The target is a ubiquitin-like domain-containing protein from Bacteroidota.

Target sequence: MKKEKITIKVLIENDRIYVDDYNANQKVQVIVNKTLANLNITAEGRELRHEDGEPITDFSKTIEEANIQDGECLRFVKKSTKPDRDKGFA

Starting binder, a 92-residue minibinder: SEDEISDKEEVILEEMEDLIEALAIAAKTGMDALVESLKRQADELIVKHLGEGGLDEAAARNHSRRFVRRLRRLYRIFLRIYRAYLRAKAQQ

Modelled complex:
């Protein structure tokens, strides 16, 4: 009884993206490891978030426990930058 | 049974395989901080399931024999890549 792999995308600055397939029983840390290695970036100052912006802080949880969905595009961006241009105008 | 790899054990093997893949890339491209992080992660995985250095036979007996052999083999592959990285770094 083998779980199907799911596709997860990780977006960082400048529209750079890493896409791979994972078992939902693997740890979130695996996604981070592979993203760092394949995009040749460091983890320093970055945080991982769901597509809707909710933080994912415990990388020891499984992908399933973190509620990461098949096809989801996670964001892994530096948190200290100023992202909030805001929507307060419109 | 005793020789059958459980679903939980299969996940552990997959974790080590993914660590090896990431290590091969990180070592080739000189990502020293990531190499060290991956080494720590691999060591922690091995200690958790097979004891220090992967040599604790009592810990190993809590798993199927096939799992133990495969995880030990994967860890040796990991260490081979890591040691090659250290040798290349020492030659700089």
């Amino acid at each position: 009884m083998k779980k199907e792999k799911i596709t997860i995308k990780v977006l960082i600055e400048n529209d750079r993206i890493y896409v791979d397939d994972y078992n939902a029983n693997q740890k979130v840390q695996v996604i981070v490891n592979k993203t760092l290695a394949n995009l040749n970036i460091t983890a320093e100052g970055r945080e991982l978030r769901h597509e809707d912006g909710e933080p994912i802080t415990d990388f020891s949880k499984t992908i399933e426990e973190a509620n990461i969905q098949d096809g989801e595009c996670l964001r892994f961006v530096k948190k200290s930058t100023k992202p909030d241009r805001d929507k307060g105008f419109a | 049974s005793e020789d059958e790899i459980s679903d939980k054990e299969e996940v552990i093997l997959e974790e080590m395989e993914d660590l090896i893949e990431a290590l091969a890339i990180a070592a080739k491209t000189g990502m020293d901080a990531l190499v060290e992080s991956l080494k720590r992660q691999a060591d922690e995985l091995i200690v958790k399931h097979l004891g220090e250095g992967g040599l604790d036979e009592a810990a190993a007996r809590n798993h199927s024999r096939r799992f133990v052999r495969r995880l030990r083999r994967l860890y040796r592959i990991f260490l081979r890549i890591y040691r090659a990285y250290l040798r290349a770094k020492a030659q700089q």

The structures, contacts and effects described here are all computed by structure prediction, not measured, and real binding may differ.

## Round 1: Met31 and Leu34

This round makes two changes: isoleucine in place of Met31 and valine in place of Leu34. Met31 sits in the loop after the binder's first helix, against the target's Ala37 and Asn40. Leu34 opens the second helix and rests on the target's Leu36 and Ala37.

The pair brings a large predicted loss, so Met31 and Leu34 stay. Ile31 now meets Asn40 and Ile41, while Val34 meets Leu36 and Thr42, and both lose Ala37. Shorter, branched side chains probably fill this greasy patch less well, though the round cannot say which change matters more.

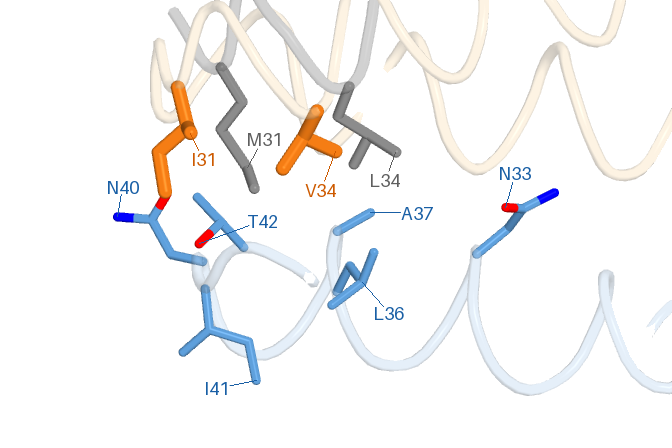
Ile31 and Val34 (orange) over the old Met31 and Leu34 (gray), with the target's Asn33, Leu36, Ala37, Asn40, Ile41 and Thr42 in blue. Throughout, dashed lines are the polar contacts of just the one model drawn; the text follows the consensus of the predictions, so the two can differ.

## Round 2: Glu15 and Glu21

Glutamine goes in place of both Glu15 and Glu21, two acids on the first helix. Glu15 lies along the target's Lys27 and hydrogen-bonds to its backbone. Glu21 forms a salt bridge with the target's Lys34.

The modelled interface deteriorates badly, and the best design so far keeps both acids. Gln15 has only slight contact with Gln26 and Lys27, and Gln21 only grazes Lys34. Glutamine is close to glutamate in size but has no charge, so the likely cost is lost attraction to the lysines. The two positions are not separated here.

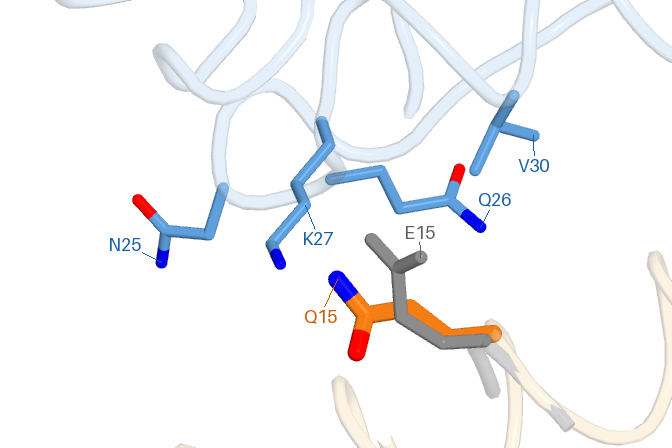
Gln15 in place of Glu15, beside the target's Asn25, Gln26, Lys27 and Val30.

## Round 3: Asp7 and Ala22

Two more first-helix positions change: glutamate in place of Asp7 and leucine in place of Ala22. Asp7, near the start of the helix, just reaches the target's Met1. Ala22, in the middle of the interface, lightly touches the target's Asn33 and Ala37.

This variant is expected to be a much weaker binder, and neither change is kept. The model no longer places Glu7 or Leu22 reliably against the target. Leucine is much bulkier than alanine and may not fit between the helix and the target, but with two changes made at once that remains a guess.

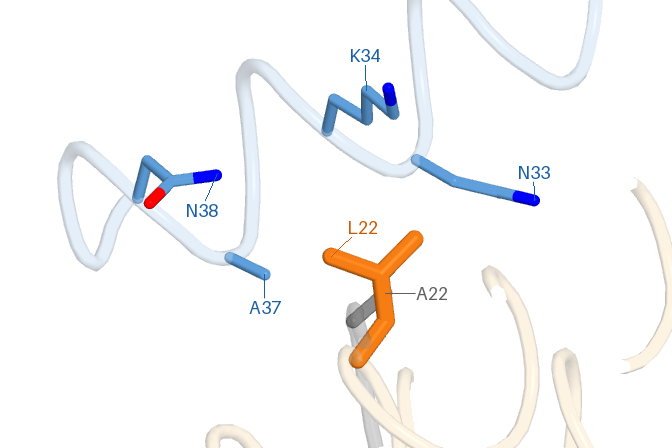
Leu22 in place of Ala22, with the target's Asn33, Lys34, Ala37 and Asn38.

## Round 4: Ile25 and Leu34

Here glutamine takes the place of Ile25 and phenylalanine that of Leu34. Ile25, on the first helix, lies against the target's Ala37. Leu34 covers the same alanine and Leu36 from the second helix.

A large predicted loss follows, and both original residues remain. Gln25 still lies against Ala37, and Phe34 even adds Asn33 to its contacts. Elsewhere, though, Glu15 comes away from Lys27, Glu21 loses its salt bridge with Lys34, and Met31 leaves Ala37. One reading is that a polar residue and a bulky ring disturb the packing around Ala37, with the blame unassigned.

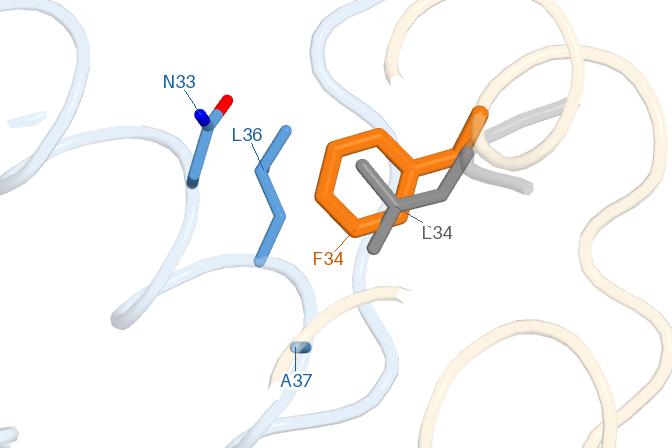
Phe34 in place of Leu34, facing the target's Asn33, Leu36 and Ala37.

## Round 5: Glu15 and Glu21 again

The same two acids change differently: tryptophan in place of Glu15 and aspartate in place of Glu21. As before, the old residues engage Lys27 and Lys34 of the target.

The result is a plain predicted loss, and the best design so far is unchanged. Trp15 covers Lys27 and Val30 but gives up the hydrogen bond to the Lys27 backbone. Asp21, one carbon shorter than glutamate, holds no steady contact. The binder's Val11 gains a hydrogen bond from its own backbone to Gln26, while Asp18 loses one to that residue. The broad contact of an aromatic ring apparently does not make up for the missing acid, although Asp21 may share the cost.

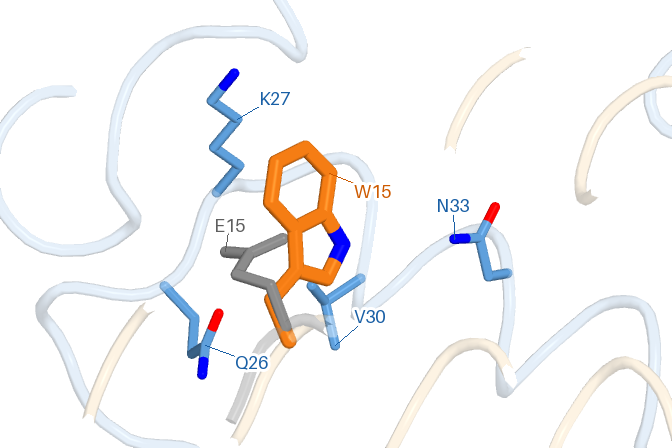
Trp15 in place of Glu15, near the target's Gln26, Lys27, Val30 and Asn33.

## Round 6: Ala22 alone

Leucine in place of Ala22 returns, this time without the change at Asp7. The alanine makes light contact with the target's Asn33 and Ala37.

On its own, the change is still expected to give a much weaker binder, and Ala22 stays. Leu22 again has no reliable placement. This isolates the leucine as harmful in the model, whatever the change at Asp7 adds. Its extra bulk is the likeliest reason.

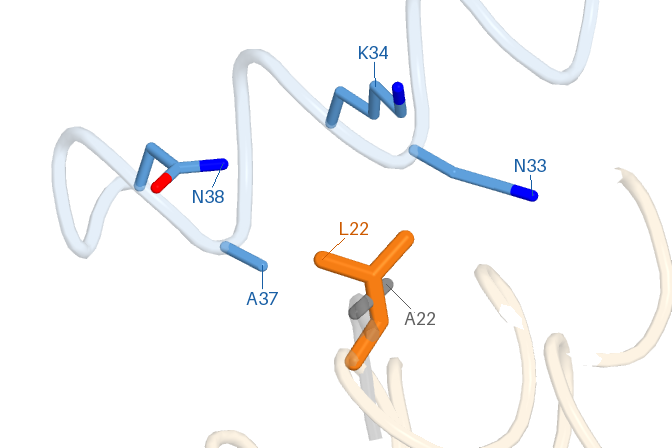
Leu22 in place of Ala22 as a single change, with the target's Asn33, Lys34, Ala37 and Asn38.

## Round 7: Met31 alone

Glutamine goes in place of Met31, the loop residue resting on the target's Ala37 and Asn40.

The modelled interface improves, and Gln31 is carried forward into the best design so far. The new side chain hydrogen-bonds to the backbone of Ala37 and keeps its contact with Asn40. A polar side chain can probably satisfy the exposed backbone here in a way that methionine cannot.

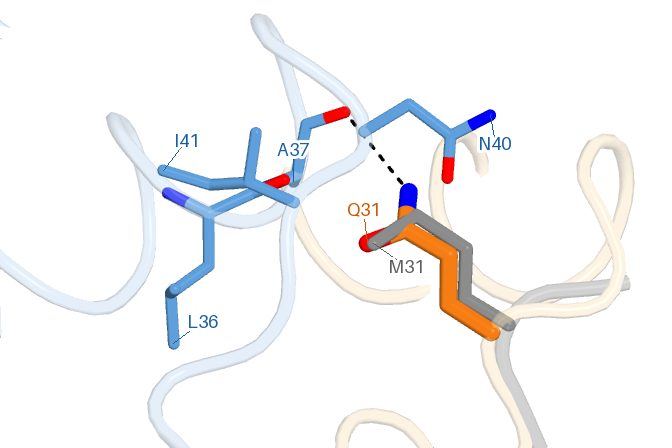
Gln31 in place of Met31, with the target's Leu36, Ala37, Asn40 and Ile41.

## Round 8: Glu21 alone

Arginine goes in place of Glu21, reversing the charge of the residue that pairs with the target's Lys34.

Predicted binding hardly moves, and the glutamate is retained. Arg21 finds no steady partner on the target, as expected of a positive side chain facing a lysine. That the loss of the salt bridge costs so little suggests it contributes little in this model.

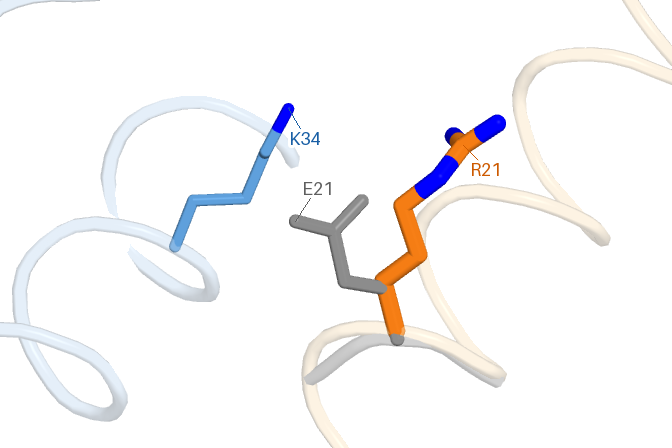
Arg21 in place of Glu21, beside the target's Lys34.

## Round 9: Glu10 and Gln31

Proline replaces Glu10, and leucine replaces the recently added Gln31. Glu10, early in the first helix, touches the target's Met1. Gln31 hydrogen-bonds to the backbone of Ala37 and touches Asn40.

This pair carries a large predicted loss, so Glu10 and Gln31 stay. Pro10 has no steady contact, and Leu31 keeps Asn40 but cannot hydrogen-bond through its side chain. Proline also tends to disrupt helices, so either change could be responsible.

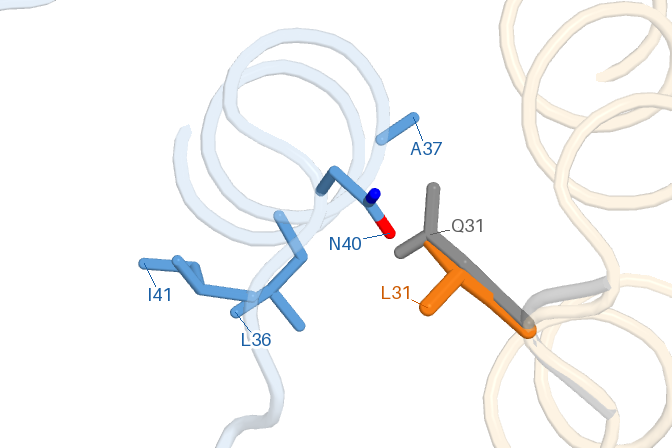
Leu31 in place of Gln31, near the target's Leu36, Ala37, Asn40 and Ile41.

## Round 10: Glu15 and Thr29

Aspartate goes in place of Glu15 and asparagine in place of Thr29. In the best design so far, Glu15 now rests on the target's Val30. Thr29, near the end of the first helix, only brushes Asn40.

The pair gives a predicted gain, and both changes are carried forward. Asp15 contacts Gln26 and hydrogen-bonds to it. Asn29 hydrogen-bonds to the backbone of Ala37 and lies against Asn40. Gln31 shifts its hydrogen bonds from the Ala37 backbone to those of Leu36 and Ile41, and Ile25 also reaches Asn38. The added polar contacts plausibly explain the gain, but neither change is tested alone.

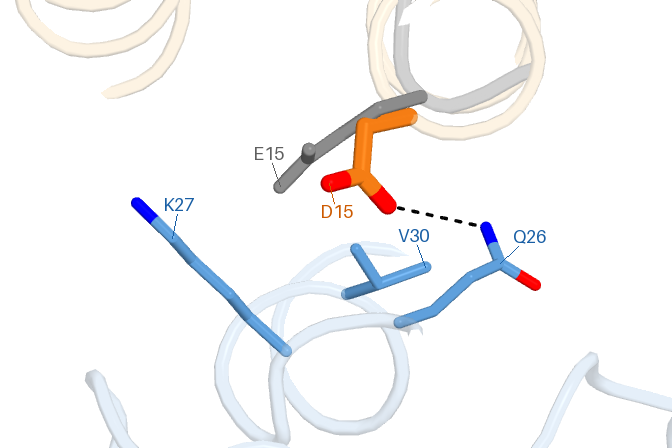
Asp15 in place of Glu15, with the target's Gln26, Lys27 and Val30.

## Round 11: Glu14 and Asp18

Methionine takes the place of Glu14 and tyrosine that of Asp18, both on the first helix. Glu14 forms a salt bridge with the target's Lys3. Asp18 pairs with Lys34, hydrogen-bonds to Gln26 and also touches Val30.

The variant is predicted to bind about as well as before, so the two acids remain. Met14 settles among Lys5, Asn23 and Gln26. Tyr18 hydrogen-bonds to Lys5 and to the backbone of Asp21, while touching Tyr22, Val30 and Lys34. New contacts from larger side chains seem to offset two lost salt bridges.

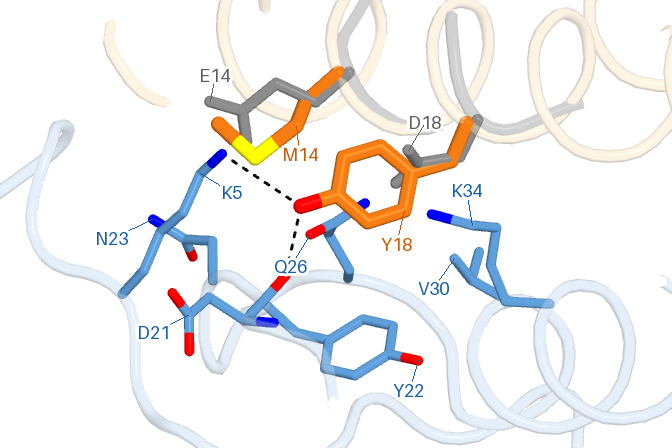
Met14 and Tyr18 in place of Glu14 and Asp18, with the target's Lys5, Asp21, Tyr22, Asn23, Gln26, Val30 and Lys34.

## Round 12: Ala22 to glycine

Glycine goes in place of Ala22, which now lies against the target's Asn33.

This is expected to be a weaker binder, and the alanine is kept. Gly22 leaves Asn33 and only grazes Ala37. Without even a methyl group, it probably leaves the spot underfilled.

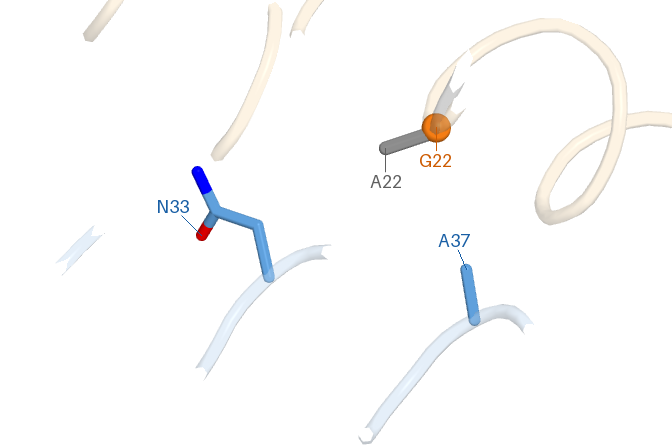
Gly22 in place of Ala22, near the target's Asn33 and Ala37.

## Round 13: Met16 and Ala22

Phenylalanine replaces Met16, a first-helix residue with no steady target contact, and valine replaces Ala22, which touches Asn33.

The predicted effect is close to nil, and neither change is adopted. Phe16 stays without a steady contact. Val22 touches Asn33 and Lys34, but Glu21 loses its salt bridge with Lys34 and Ile25 loses Asn38. The small extra bulk of valine may bring as much as it displaces.

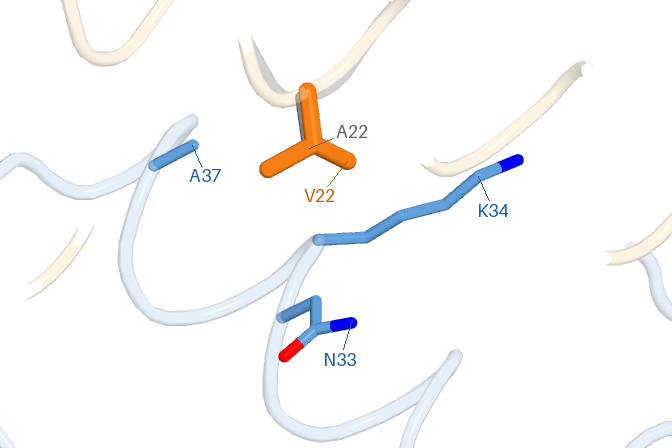
Val22 in place of Ala22, with the target's Asn33, Lys34 and Ala37.

## Round 14: Glu21 to glutamine

Glutamine goes in place of Glu21, alone this time. The glutamate pairs with the target's Lys34 but also sits near Asp20, which carries the same negative charge.

Modelled binding stays level, and Glu21 remains. Gln21 hydrogen-bonds to Lys34. Losing the attraction to the lysine may be balanced by losing the repulsion from the aspartate.

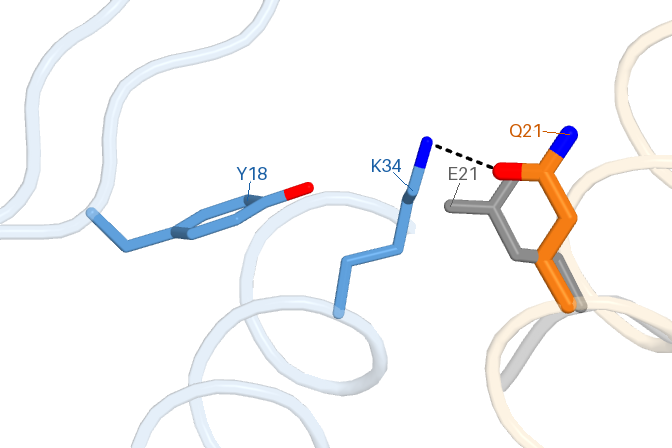
Gln21 in place of Glu21, beside the target's Tyr18 and Lys34.

## Round 15: Gln31 and Gln41

Glutamate goes in place of Gln31 and arginine in place of Gln41. Gln31 hydrogen-bonds to the backbones of Leu36 and Ile41 and touches Asn40. Gln41, on the second helix, lies on the target's Gln29 and hydrogen-bonds to Asn33.

The modelled interface deteriorates sharply, and both glutamines stay. Neither new side chain is placed reliably, so the contacts cannot explain the loss. Each change adds a charge where a neutral residue made hydrogen bonds, which may be the problem, but the two are not separated.

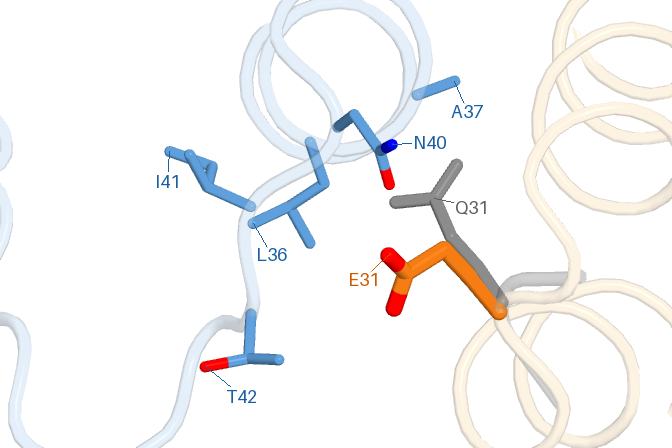
Glu31 in place of Gln31, the variant laid onto the earlier design's pose, with the target's Leu36, Ala37, Asn40, Ile41 and Thr42.

## Round 16: Ile25 to methionine

Methionine goes in place of Ile25, which lies against the target's Ala37 and Asn38.

The prediction barely shifts, and the isoleucine stays. Met25 touches the same two residues, and the binder's Glu14 gains a hydrogen bond to Asn23. One greasy side chain of similar size seems to serve as well as the other.

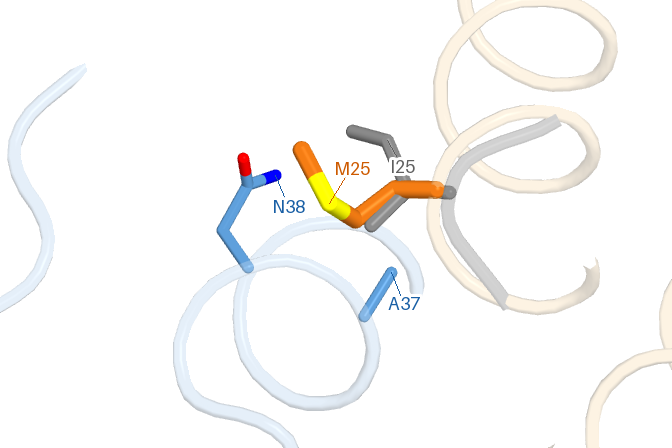
Met25 in place of Ile25, with the target's Ala37 and Asn38.

## The overall best

The best design overall is the one from round 10, carrying Gln31, Asp15 and Asn29. It is predicted to bind better than the starting design.

Final binder: SEDEISDKEEVILEDMEDLIEALAIAAKNGQDALVESLKRQADELIVKHLGEGGLDEAAARNHSRRFVRRLRRLYRIFLRIYRAYLRAKAQQ

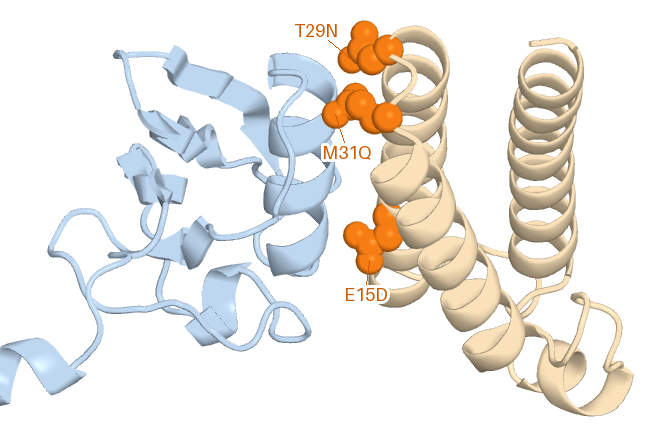
The whole final complex, with the target in pale blue, the binder in pale orange and the side chains that differ from the start as orange spheres.

## What this target wants from a binder

The predictions favor a first helix that lies along the target's Gln26, Val30, Asn33 and Lys34, with a loop and second helix closing over Leu36, Ala37 and Asn40.

At position 31, they favor a neutral polar side chain that can reach the target's backbone. Glutamine helps on its own, while isoleucine, leucine and glutamate all appear in losing pairs. Asparagine at 29 may help in the same way, though it is only tested together with Asp15.

Position 15 seems to want an acid: aspartate is part of a gain, glutamine and tryptophan of losses, always alongside another change. Position 21 is forgiving, since arginine and glutamine each leave the prediction level when tried alone.

Position 22 needs a small side chain. Alanine suits it, glycine is too little, leucine is far too much, and valine is tolerated alongside Phe16. Position 25 takes isoleucine or methionine equally well, while glutamine there appears only in a losing pair. Leucine remains the safe choice at 34, where valine and phenylalanine both sit in losing pairs.

The acids at 14 and 18 suit the nearby lysines, but methionine and tyrosine together can replace them. What to avoid, then, is bulk at 22 and, more tentatively, greasy or charged side chains at 31, proline at 10 and arginine at 41.